Engineer: The target is an HTH luxR-type domain-containing protein from Anaerolineae, possibly just one domain of it: MSNSKTDTKIQMKLHLTPRQRQCLHLTARGLTAKATALHLGISERMVRMHLEGARLRLTAGSTAQAIYLATKMGII

The starting binder is a nanobody: EVQLQASGGGLVQAGGSLRLSCAASRSISDMVVMGWYRQAPGKQRELVASILSGGETEYPDSVKGRFAISRDNAENTVYLQMNSLKPEDTAVYYCNTLARSLNQFWGQGTQVTVSS

Folding the sequences together gives this model.
């Protein structure tokens, strides 16, 4: 039977949009929403929306949990 | 507290190149994000290039491959190399920085005009 761990990583990657991944990655690197927004050329509100979207797609209760899950799965 | 002086703009024909400079009044080694934005008449200011303290860069698709941001910590200057310029690149270009304190600083604009 196929390895369910591998399938889960593939499906987690397919669930995050590129912007959600970028915002989560930069947040994990320690950038504030303001720094992230400035670097990506979008508003802070948009950064927070993308982080919320990432939390929902990962079924995470917090941004910290979303970062943990995404890092563990290699999404970034 | 930090003054940024942008220079290097001018009139250039399509296909040409320009290099913009943004000289800071203090060390740029403490800046988290440094970048260039542009604004054409009647349009919103948009990101052109950004560089993090660690060297990671970001560009919109409209300039990717044609523009390159770099920085020189010894000279406290950020550069934007603009190649293969197009009339749609005509705009006022602004440099900006964000310090670790989260204070944000903008330079005065420099006009870039690309004629066909």
């Amino acid at each position: 039977m196929s390895n369910s761990k591998t399938d889960t990583k593939i499906q987690m990657k397919l669930h995050l949009t590129p912007r959600q991944r970028q915002c989560l990655h930069l947040t994990a690197r320690g950038l504030t929403a303001k720094a992230t927004a400035l670097h990506l050329g979008i508003s802070e509100r948009m950064v927070r929306m993308h982080l919320e979207g990432a939390r929902l797609r990962l079924t995470a209760g917090s941004t910290a949990q979303a970062i943990y899950l995404a890092t563990k799965m290699g999404i970034i | 507290e930090v003054q940024l002086q942008a220079s290097g703009g001018g009139l250039v024909q399509a296909g040409g190149s320009l290099r913009l400079s943004c000289a800071a009044s203090r060390s740029i080694s403490d800046m988290v994000v440094m970048g260039w934005y542009r604004q054409a008449p009647g349009k919103q200011r948009e990101l052109v290039a950004s560089i993090l303290s660690g060297g990671e860069t970001e560009y919109p698709d409209s300039v990717k491959g044609r523009f390159a941001i770099s920085r020189d910590n010894a000279e406290n200057t950020v550069y934007l190399q603009m190649n293969s310029l197009k009339p749609e690149d005509t705009a006022v270009y602004y440099c900006n920085t964000l310090a670790r304190s989260l204070n944000q600083f903008w330079g005065q604009g420099t006009q870039v005009t690309v004629s066909s």

How does it sit?

Analyst: The structures and effects on binding all come from computational prediction, not measurement. Numbering is sequential along each chain, with no antibody scheme.

The nanobody gathers around a target helix bearing Lys34, Ala35, Leu38, His39 and Leu40. Binder residues Val33, Tyr37, Asn96, Leu98 and Gln104 surround target Leu38, while Ser50, Leu52 and Glu58 in CDR2 meet target His39. The binder's Glu56 and Glu58 form salt bridges with target Arg29 and Arg19, respectively.

Engineer: With that as the baseline, what do L52Y, L98I and L102E do together?

Analyst: The variant is predicted to bind far worse. In the baseline, Leu52 touches target Leu31 and His39, Leu98 lies along the helix, and the Leu102 backbone hydrogen-bonds to target Lys34. The variant has no reliable placement, and no single mutation can be blamed.

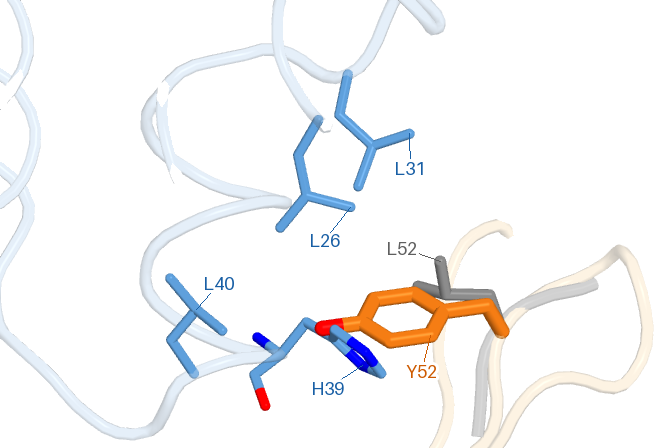
L52Y laid onto the baseline pose near target Leu26, Leu31, His39 and Leu40, with the old side chain gray, the new one orange and target residues blue. The close-ups each come from a single predicted structure, whose polar contacts are dashed; the discussion ignores those that don't recur across predictions.

Engineer: What about L52P alone?

Analyst: It is expected to reduce affinity sharply. Leucine's contacts with target Leu31 and His39 give way to an uncertain pose. Proline has less reach and restricts the backbone, either of which could disturb CDR2.

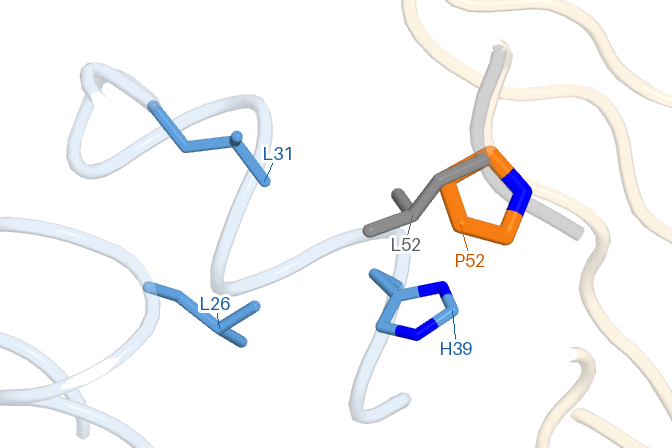
L52P laid onto the baseline pose beside target Leu26, Leu31 and His39.

Engineer: And E56I, further along CDR2?

Analyst: That is predicted to bind far worse. Isoleucine cannot make glutamate's salt bridge to target Arg29, and no dependable pose emerges. The position may need a polar side chain.

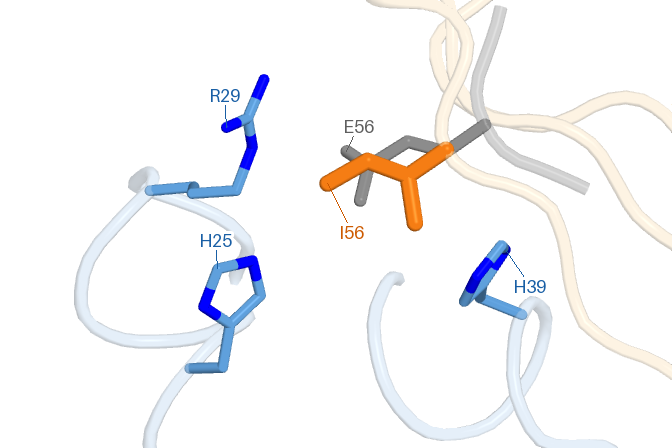
E56I with target His25, Arg29 and His39.

Engineer: How does the combination of E56W, N96Y and L102W fare?

Analyst: A large loss of affinity is expected. Bulky aromatics replace the binder residues that meet target Arg29, Leu38 and Lys34. Crowding or the missing charge could be responsible, but the placement is uncertain and the effects cannot be separated.

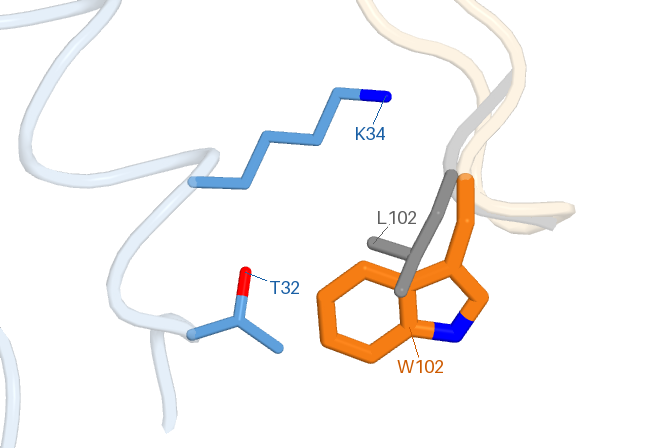
L102W superimposed on the baseline pose near target Thr32 and Lys34.

Engineer: What happens with L98V in CDR3?

Analyst: It is predicted to bind much worse. Leu98 spans target Lys34, Ala35 and Leu38, whereas the variant cannot be placed reliably. Valine is also hydrophobic, but it is shorter and branches nearer the backbone, so shape may matter here.

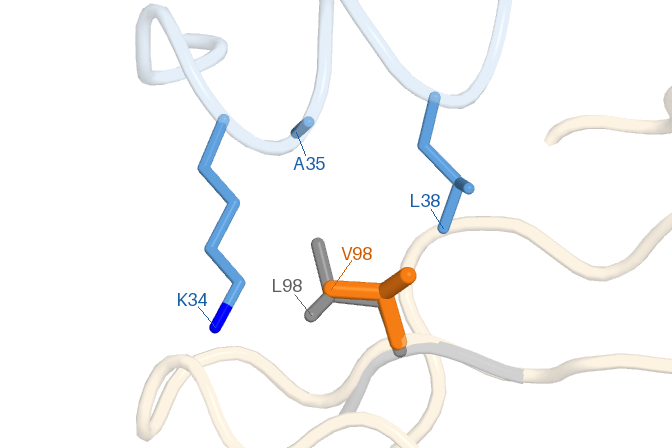
L98V laid onto the baseline pose against target Lys34, Ala35 and Leu38.

Engineer: And S50I, T57Y and L98F?

Analyst: Together they are expected to reduce affinity greatly. S50I removes the hydroxyl suited to hydrogen-bonding with target His39, T57Y enlarges a residue that only grazes that histidine, and L98F puts a ring where leucine meets the helix. Without a trustworthy pose, their shares are unknown.

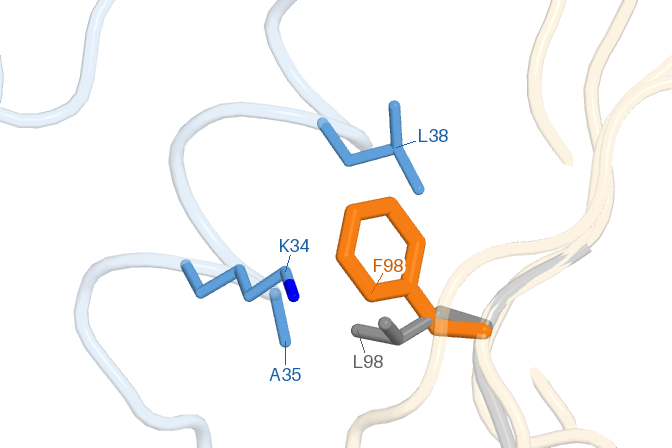
L98F superimposed on the baseline pose by target Lys34, Ala35 and Leu38.

Engineer: What does L98W do by itself?

Analyst: This variant is predicted to bind far worse. Nothing dependable replaces leucine's fit against target Lys34, Ala35 and Leu38. Since both smaller valine and larger tryptophan fare badly, I infer that this patch needs a particular shape as well as hydrophobicity.

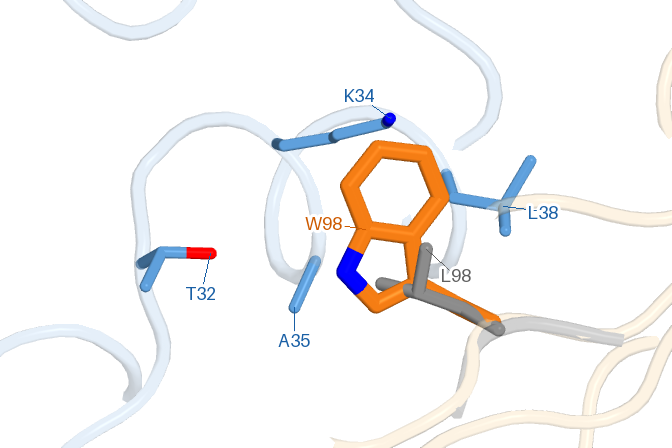
L98W laid onto the baseline pose near target Thr32, Lys34, Ala35 and Leu38.

Engineer: How about T57L in CDR2?

Analyst: It is expected to reduce affinity steeply. Thr57 only brushes target His39, yet with leucine the whole placement becomes uncertain. The contacts do not explain this.

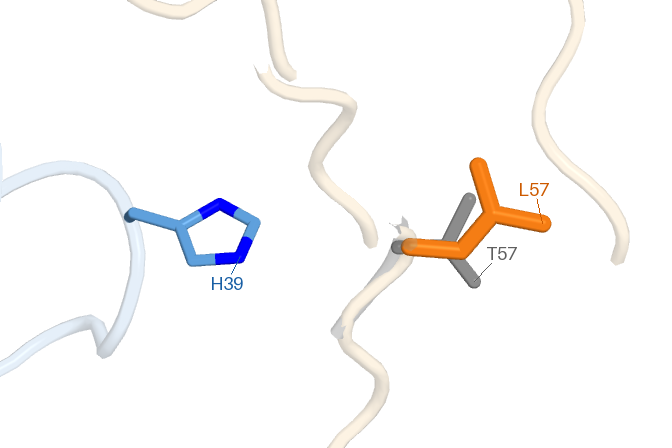
T57L superimposed on the baseline pose beside target His39.

Engineer: Suppose M31L and V32L in CDR1 come with E56D.

Analyst: The variant is predicted to bind much worse. Met31 has no persistent target contact, Val32 skims target Ala35, and Glu56 pairs with target Arg29. Aspartate keeps the charge with less reach, which might matter, but the pose is unresolved and the CDR1 mutations could also contribute.

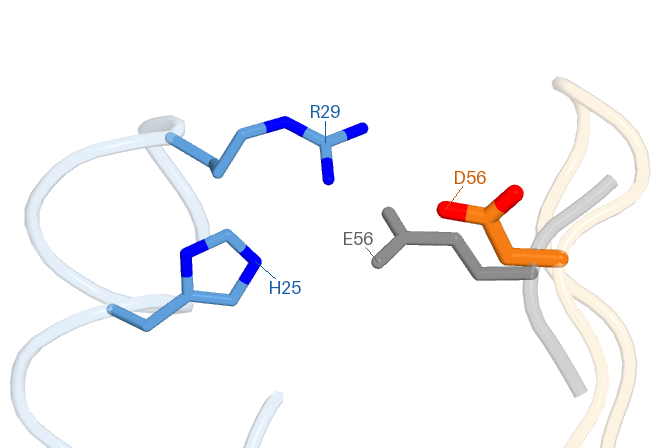
E56D laid onto the baseline pose near target His25 and Arg29.

Engineer: What about L52I?

Analyst: It is predicted to bind better and becomes the baseline. Isoleucine touches target Leu31 and His39 just as leucine does, so the contacts do not explain the gain. Unlike proline, it preserves a medium-sized aliphatic side chain, which plausibly suits this patch.

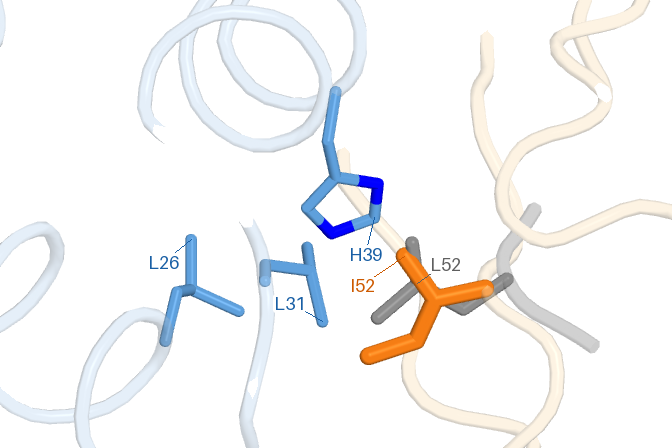
L52I with target Leu26, Leu31 and His39.

Engineer: On that baseline, what does L98H do?

Analyst: It is expected to reduce affinity greatly. Leucine's contacts with target Lys34, Ala35 and Leu38 disappear, and histidine finds no lasting partner. The binder shifts: its Tyr37 and Asn96 lose their packing against target Leu38, and Ile52 leaves target Leu31. A polar ring seems a poor substitute for a leucine that may help seat the whole interface.

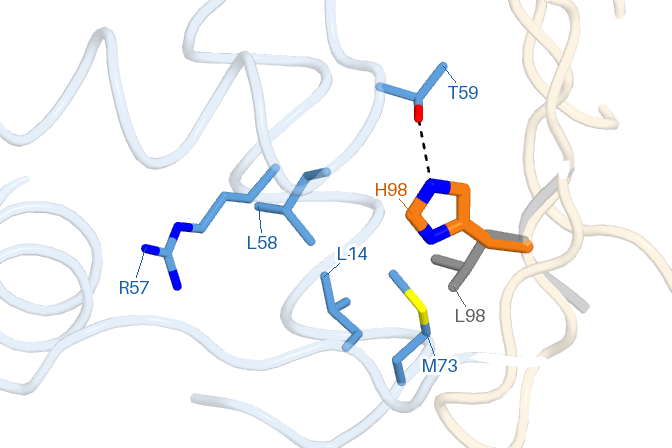
L98H with the old binder laid onto the new pose, showing target Leu14, Arg57, Leu58, Thr59 and Met73.

Engineer: And E58Y in CDR2?

Analyst: That is predicted to bind worse. Tyrosine still rests against target His39 and Leu40, but glutamate's salt bridge to Arg19 and hydrogen bond to Gln22 are gone. Those polar links probably add something that packing alone cannot.

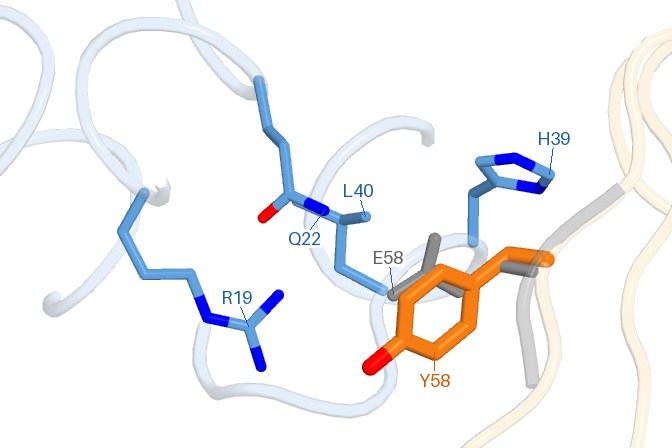
E58Y among target Arg19, Gln22, His39 and Leu40.

Engineer: What comes of I52L, E56D and E58F together?

Analyst: A large drop in affinity is expected. I52L restores the starting leucine, and E56D shortens a residue that, in this baseline, hydrogen-bonds to target His25. Phenylalanine cannot reproduce Glu58's polar links to target Arg19 and Gln22. Each could contribute, and there is no reliable pose to distinguish them.

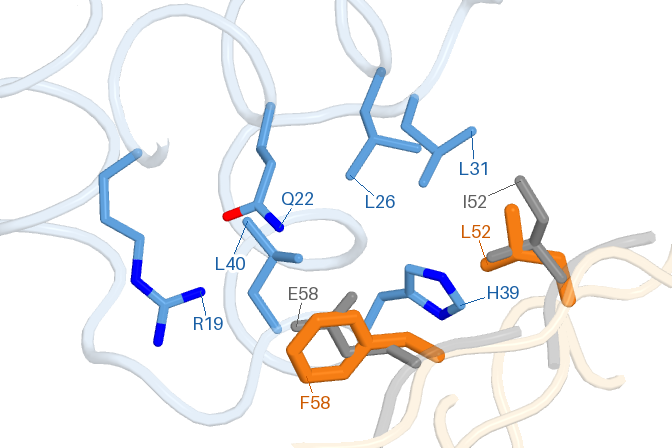
E58F and I52L with target Arg19, Gln22, Leu26, Leu31, His39 and Leu40.

Engineer: How does L102D in CDR3 fare?

Analyst: It is expected to enhance affinity and joins L52I in the baseline. Aspartate retains the backbone hydrogen bond to target Lys34, now nestles against that lysine, and adds a hydrogen bond to target Thr32. Binder Val32 also gains contact with target Leu31. A small acidic side chain seems well matched to this polar, positively charged spot.

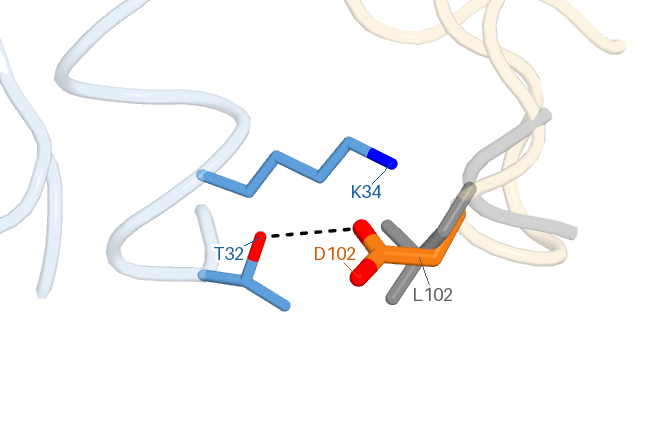
L102D beside target Thr32 and Lys34.

Engineer: And S50D in CDR2?

Analyst: It is predicted to bind far worse. Serine sits against target His39 and hydrogen-bonds to it, while the aspartate variant has no convincing placement. There may be too little room or solvent there for a larger, charged group.

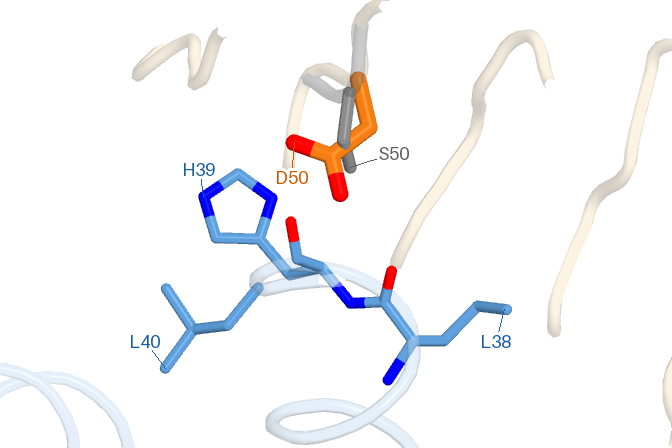
S50D laid onto the baseline pose near target Leu38, His39 and Leu40.

Engineer: What about I52L, G54Y and N96V?

Analyst: This variant is predicted to bind better, and all three mutations carry forward. Gly54 hardly reaches target Arg29, whereas tyrosine lies against it, a common pairing for an aromatic ring and arginine. Val96 keeps asparagine's contact with target Leu38 but makes it nonpolar, and Leu52 still meets target Leu31 and His39.

Elsewhere, binder Tyr37, Leu98 and Asp102 pick up packing against target Gly41, Leu38 and Thr32, respectively, while Glu56 loses its salt bridge to Arg29. The gain belongs to the combination.

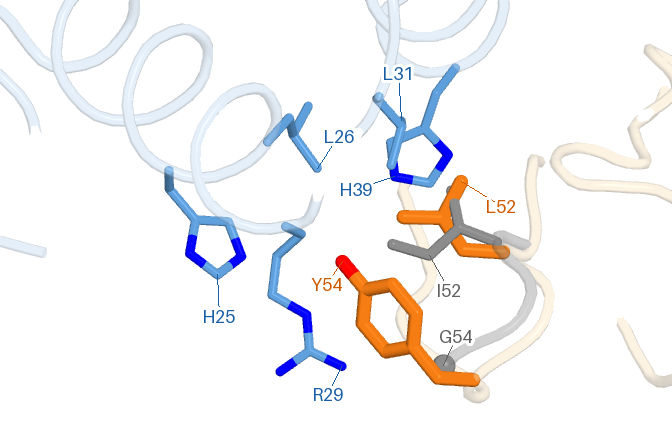
I52L and G54Y with target His25, Leu26, Arg29, Leu31 and His39.

Engineer: Which design comes out best overall?

Analyst: That one, which is predicted to bind far better than the start and has a confidently modelled interface. With position 52 back to leucine, its net mutations are G54Y, N96V and L102D: EVQLQASGGGLVQAGGSLRLSCAASRSISDMVVMGWYRQAPGKQRELVASILSYGETEYPDSVKGRFAISRDNAENTVYLQMNSLKPEDTAVYYCVTLARSDNQFWGQGTQVTVSS

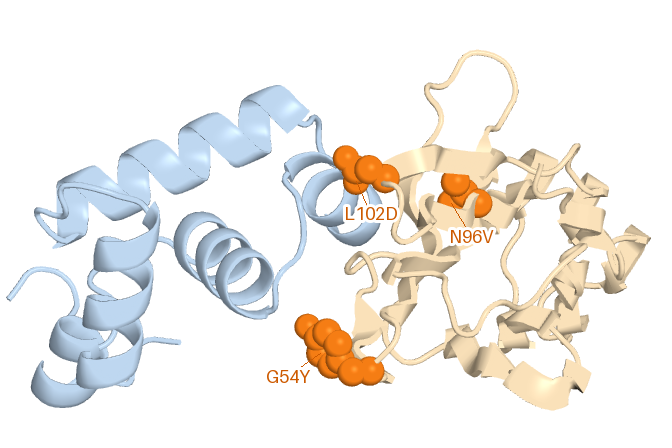
The final complex, with the target pale blue, the binder pale orange and side chains that differ from the start as orange spheres.

Engineer: So what does this target want from a binder?

Analyst: The predictions favor a closely fitted, largely hydrophobic surface around target Leu38, supplied by binder Val33, Tyr37, Val96 and Leu98, with framework Leu47 covering target Leu40 and Gly41. Beside target His39, they favor a small hydrogen-bonding serine at binder position 50 and leucine or isoleucine at 52.

Around that core, they favor polar partners: Glu58 for target Arg19 and Gln22, Glu56 for His25 or Arg29, and Asp102 for Thr32 and Lys34. Tyr54 against target Arg29 is supported only as part of a combination, as is Val96.

They argue against replacing binder Leu98 with valine, tryptophan or histidine, and against proline at 52, aspartate at 50, leucine at 57, or trading the glutamates at 56 and 58 for hydrophobic or aromatic side chains.